A minibinder against a Pseudomonadales transposase-like protein

The target was a transposase IS4-like domain-containing protein from Pseudomonadales, possibly a single domain of the full protein. Its binding site spanned strands, loops and short helical stretches, mixing aromatic and aliphatic side chains with many charged ones.

Target sequence: MAHLQPFEMVFDVAGEQVTVTFEFSFHCFTDDKGNGPLQRFRHETRYFCADRYHCSKQLRDYIERRFYRGMAVPYYVENSQRYFCLDLHDYAIFFSISKPLNTTNLLKLRVISAYDVATWGRTTLPRGKPHNVRYILEMRNTGKNI

The binder was a helical miniprotein of 64 residues, starting from this sequence: SVEKEVMRMLRRILRNGASEEEIQYVKSFIRRNQPPGKARFLETLLYGVIEDYDDREEERRALQ

All structures and binding effects described here were predicted by computer, and none was measured in a laboratory. Each variant made one swap in the binder and was compared with the current lead, which at first was the starting design.

The first swap was E59W, in the binder's third helix, where E59 lay against target L101 and hydrogen-bonded to its backbone. When it was modeled, the complex was destabilized. W59 found no lasting contact with the target, so the bulky ring apparently gave up a polar anchor without replacing it.

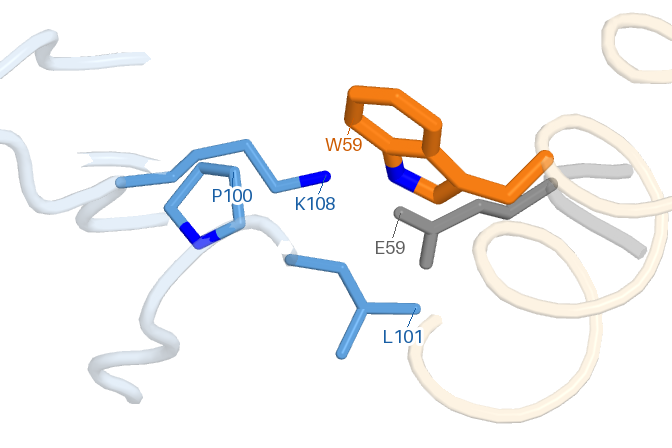
E59W beside target P100, L101 and K108, with the old side chain gray, the new one orange and target residues blue. Only one of the repeated predictions is pictured each time, with dashes for its possible hydrogen bonds; the text goes by what most predictions agree on, which may be fewer bonds.

E20T altered the second helix, where E20 formed a salt bridge with target R40 and a hydrogen bond to the backbone of target T45. No effect on affinity was expected. The shorter threonine bonded to the backbone of target H43 instead, which may have offset the losses.

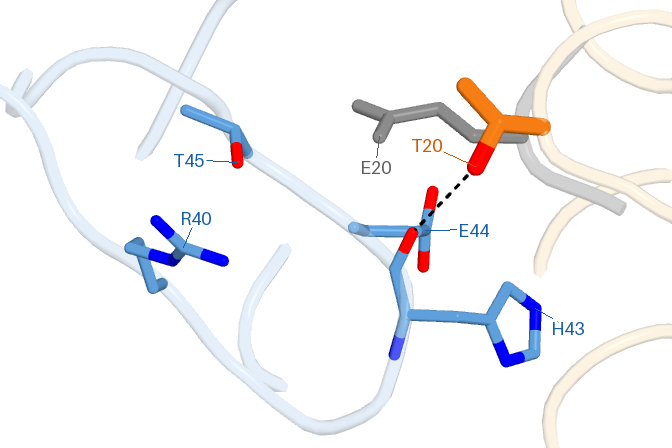
E20T with target R40, H43, E44 and T45.

In the first helix, L10Y replaced a leucine that only grazed target V77. The variant's predicted interaction kept about the strength of the current lead. Tyrosine engaged V77 no better, and although contacts shifted elsewhere, the position seemed too peripheral for a larger side chain to matter.

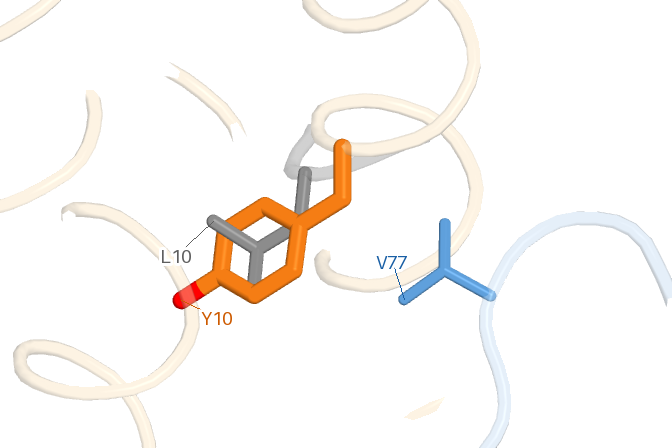
L10Y near target V77.

Y47F removed a hydroxyl from the third helix, where Y47 rested on target H27 and hydrogen-bonded to target R46. Introducing it was predicted to leave binding essentially intact. Phenylalanine kept the contact with H27 and lost the hydrogen bond, suggesting that the bond contributed little.

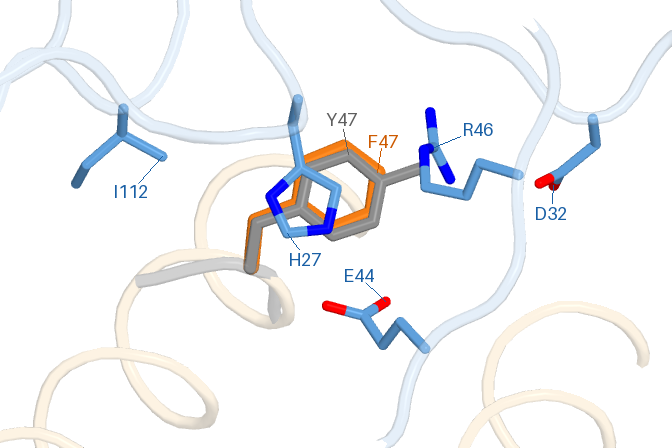
Y47F among target H27, D32, E44, R46 and I112.

K27R changed a second-helix lysine that paired with target D32 but also lay near the positive charge of target R46. In the model, the stability of the complex was largely unaffected. Arginine retained the salt bridge and added some packing on D32, yet it presumably faced the same repulsion from R46.

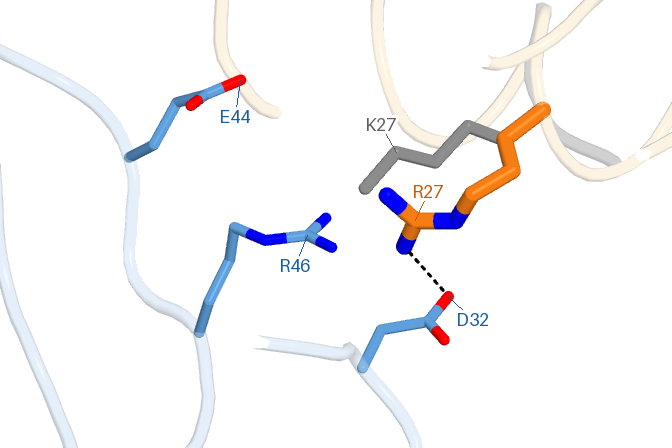
K27R with target D32, E44 and R46.

E51Y replaced a third-helix glutamate that hydrogen-bonded to target S25 and H27 and formed a salt bridge with target R110, packing against all three. The predicted effect on affinity was detrimental. Tyrosine lay instead against target F41 and R42 and bonded to target E44. These new partners apparently could not make up for the charged, polar network it had left.

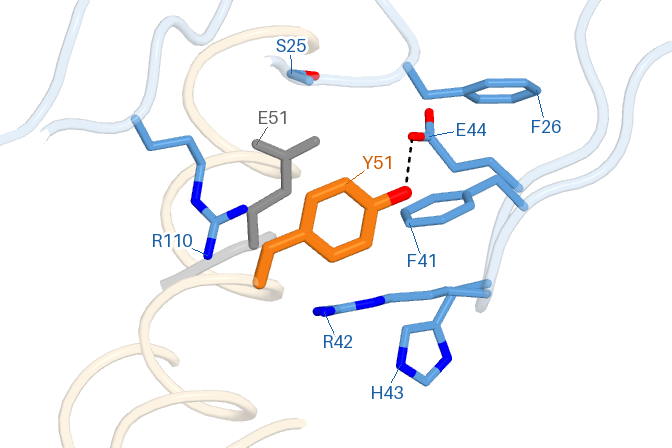
E51Y with target S25, F41, R42, E44 and R110.

E51P put proline in place of the same glutamate, the partner of target S25, H27 and R110. The computed interaction lost a great deal of strength against the current lead. No reliable bound arrangement emerged, so its contacts could not be read. Proline lacks both the carboxylate and the backbone amide hydrogen that a helix needs, and either loss could have contributed.

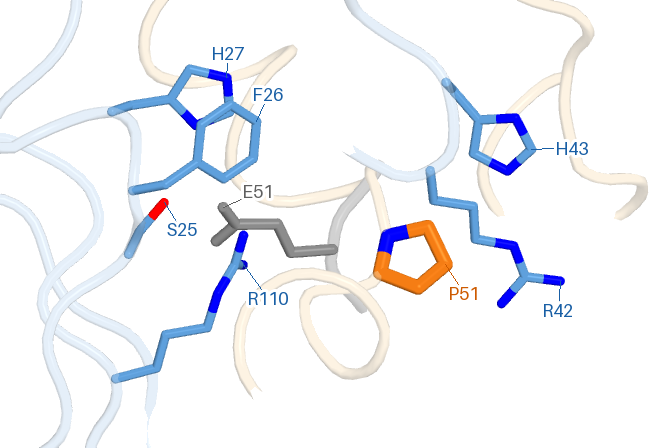
E51P with target S25, H27 and R110.

Near the binder's C-terminus, L63F enlarged a residue that just brushed target L101. Introducing it was expected to leave binding about the same. The ring did settle against L101, but a contact at the end of a helix, where chains often fray, may have been worth little.

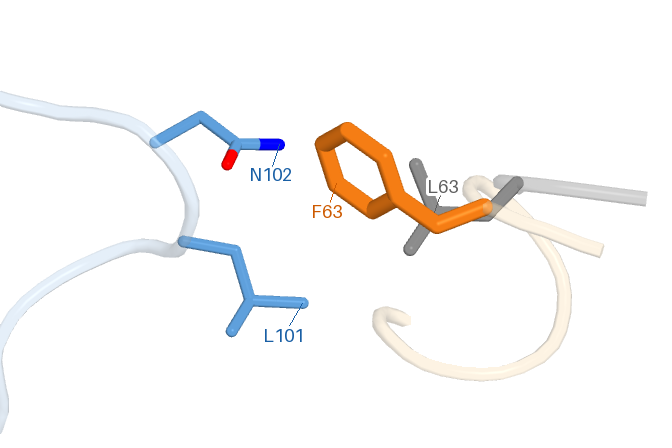
L63F beside target L101 and N102.

E58D shortened a third-helix acid that formed a salt bridge with target R42. When it was modeled, the complex was about as stable as before. Aspartate still reached R42, so this pairing seemed to tolerate either length. The starting design remained the current lead.

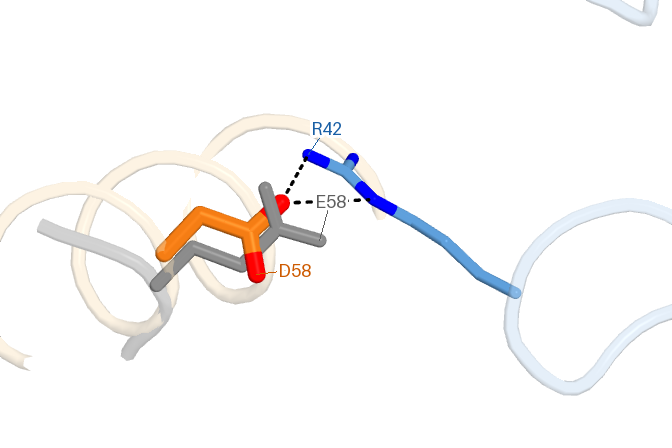
E58D and target R42.

K27H returned to the binder lysine that lay between an attractive partner, target D32, and a repulsive one, target R46. The predicted effect on affinity was beneficial, and this variant became the current lead. The histidine touched both only lightly, while new packing appeared between binder L45 and target V77, binder Y47 and target R46, and binder I50 and target E44. Histidine is mostly uncharged at neutral pH, so relief from repulsion plausibly outweighed the lost salt bridge. That reading also fitted arginine, which had kept the charge and brought no gain.

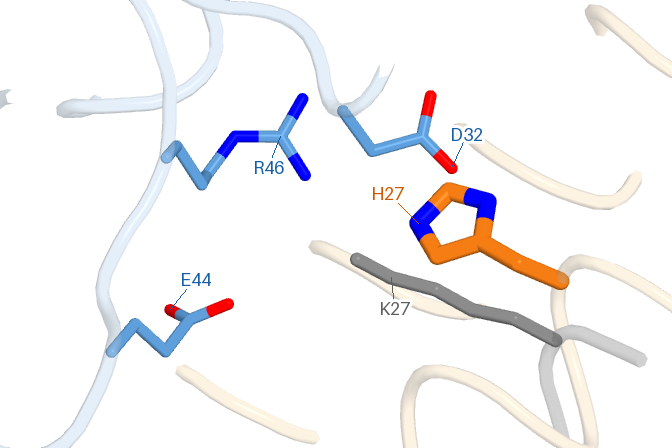
K27H with target D32, E44 and R46.

On this background, E51Q exchanged the acid for an amide of similar size. In the current lead, binder E51 packed against and hydrogen-bonded to target S25 and H27. The variant's predicted interaction was far weaker. Glutamine kept both hydrogen bonds and added one to target R110, although binder R40 and T44 lost their bonds to target A114 and S113. All three replacements at position 51 had removed its negative charge, which was probably valuable in these basic surroundings even when, as in this lead, no steady salt bridge was seen.

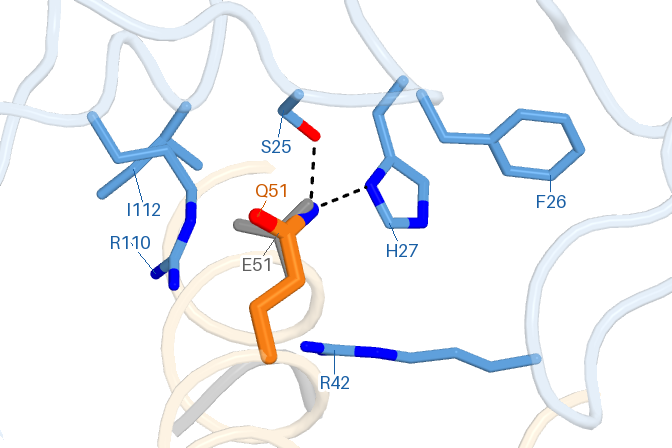
E51Q with target S25, H27, R42 and R110.

G48M added a side chain to the third helix where glycine made only glancing contact with target Y83 and I112. Introducing it was predicted to lower binding sharply. Methionine packed against Y83, but binder L45 lost contact with target V77 and binder R11 lost its bond to the V77 backbone. The glycine had probably allowed a close approach that the added bulk prevented.

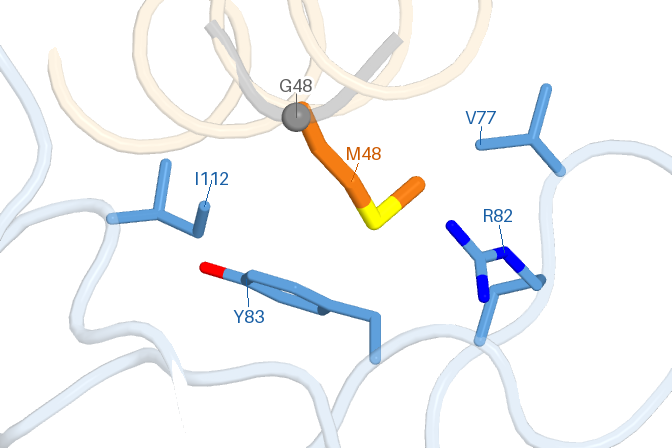
G48M among target V77, R82, Y83 and I112.

I50E introduced an acid where the third-helix isoleucine leaned on target E44. When it was modeled, the complex was strongly destabilized. The glutamate still touched E44, now placing two negative charges together, and several contacts from the first two helices disappeared. Repulsion was the likely cause, perhaps compounded by the loss of a hydrophobic side chain.

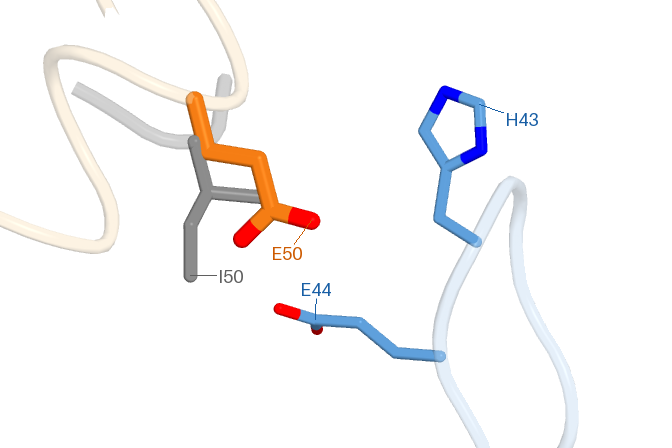
I50E beside target H43 and E44.

M7I altered a first-helix methionine that rested on target V77. The computed effect on affinity was unfavorable. Isoleucine only skimmed target Y75, Y76 and V77, and binder E20 and I23 lost their packing on target E44, though some third-helix contacts were gained. The shorter, branched side chain may have lacked methionine's flexible reach.

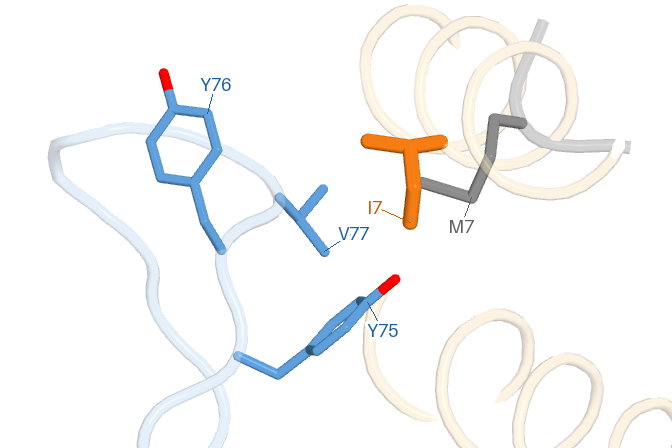
M7I near target Y75, Y76 and V77.

D52E lengthened a third-helix aspartate that packed against and hydrogen-bonded to target Y83. The predicted interaction gained strength over the current lead, and the variant took its place, carrying K27H with it. Glutamate kept the hydrogen bond and also reached target R82, forming a salt bridge and packing against it. Binder D55 paired with R82 too, and the backbone of binder G48 bonded to Y83. A few packing contacts were lost elsewhere, but the extra methylene seemed to bring a useful positive charge within range.

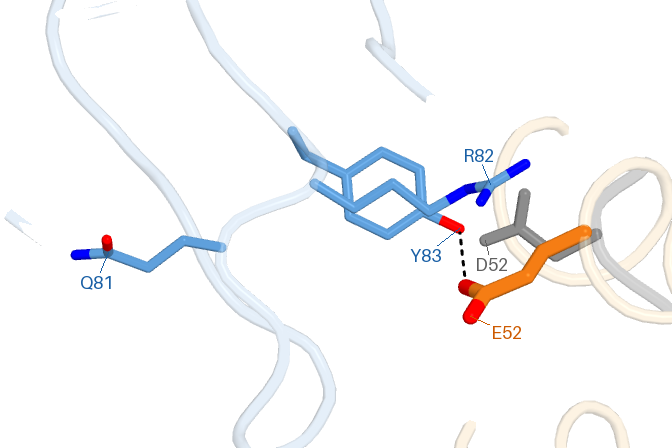
D52E with target Q81, R82 and Y83.

F41V shrank a third-helix phenylalanine nestled among target Y75, F94 and P126. Introducing it was predicted to lower binding. Valine still touched F94 and met target Y115, but lost Y75 and P126, and the first helix loosened its hold on target V77. The small side chain probably could not fill the hydrophobic space that the ring had occupied.

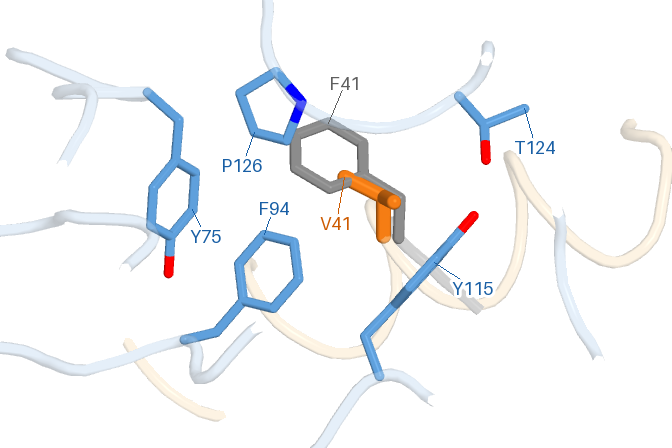
F41V among target Y75, F94, Y115 and P126.

K38R changed a third-helix lysine at the fringe of the interface, in faint contact with target T124. When it was modeled, the stability of the complex was essentially unaffected. Arginine remained just as loosely engaged, as might be expected when one long basic residue replaces another with no close partner.

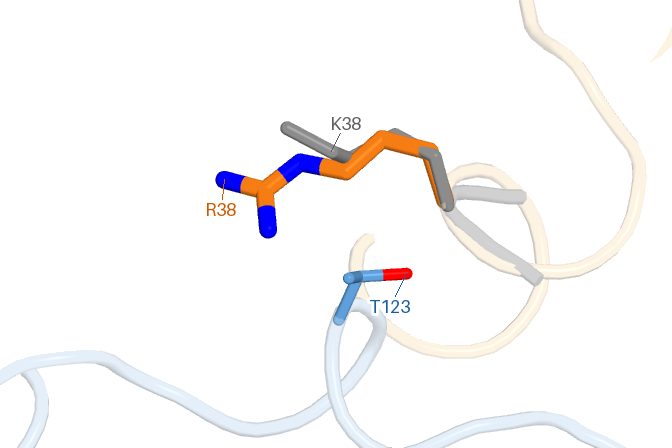
K38R near target T123.

The best design overall therefore carried K27H and D52E. It was predicted to bind far better than the starting design, and its interface was modeled with confidence. In that model, the new histidine hydrogen-bonded to target D32.

Final sequence: SVEKEVMRMLRRILRNGASEEEIQYVHSFIRRNQPPGKARFLETLLYGVIEEYDDREEERRALQ

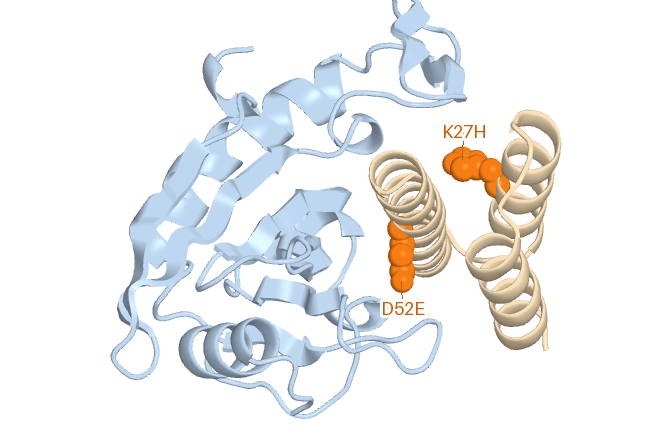
The whole final complex, with the target pale blue, the binder pale orange and the changed side chains at positions 27 and 52 as orange spheres.

Taken together, the predictions favored a binder whose third helix supplied both close packing and well-placed acids. The packing called for an aromatic ring at binder position 41 against target Y75, F94 and P126, glycine at 48 beside target Y83, and a hydrophobic residue at 50 against target E44. Methionine at 7, in the first helix, suited target V77. Among the acids, the models preferred glutamate at 51 for target S25, H27 and R110, at 52 for target R82 and Y83, and at 59 for target L101. Either acid served at 58 opposite target R42. Binder D55, which paired with target R42, R82, K108 and R110, also looked central but was never varied.

At binder position 27, near target R46, the predictions preferred histidine to lysine or arginine, while positions 10, 20, 38, 47 and 63 tolerated the swaps tried. They argued against removing the charge at 51, adding bulk at 48 or 59, shrinking 41, branching at 7, or placing an acid at 50 against target E44.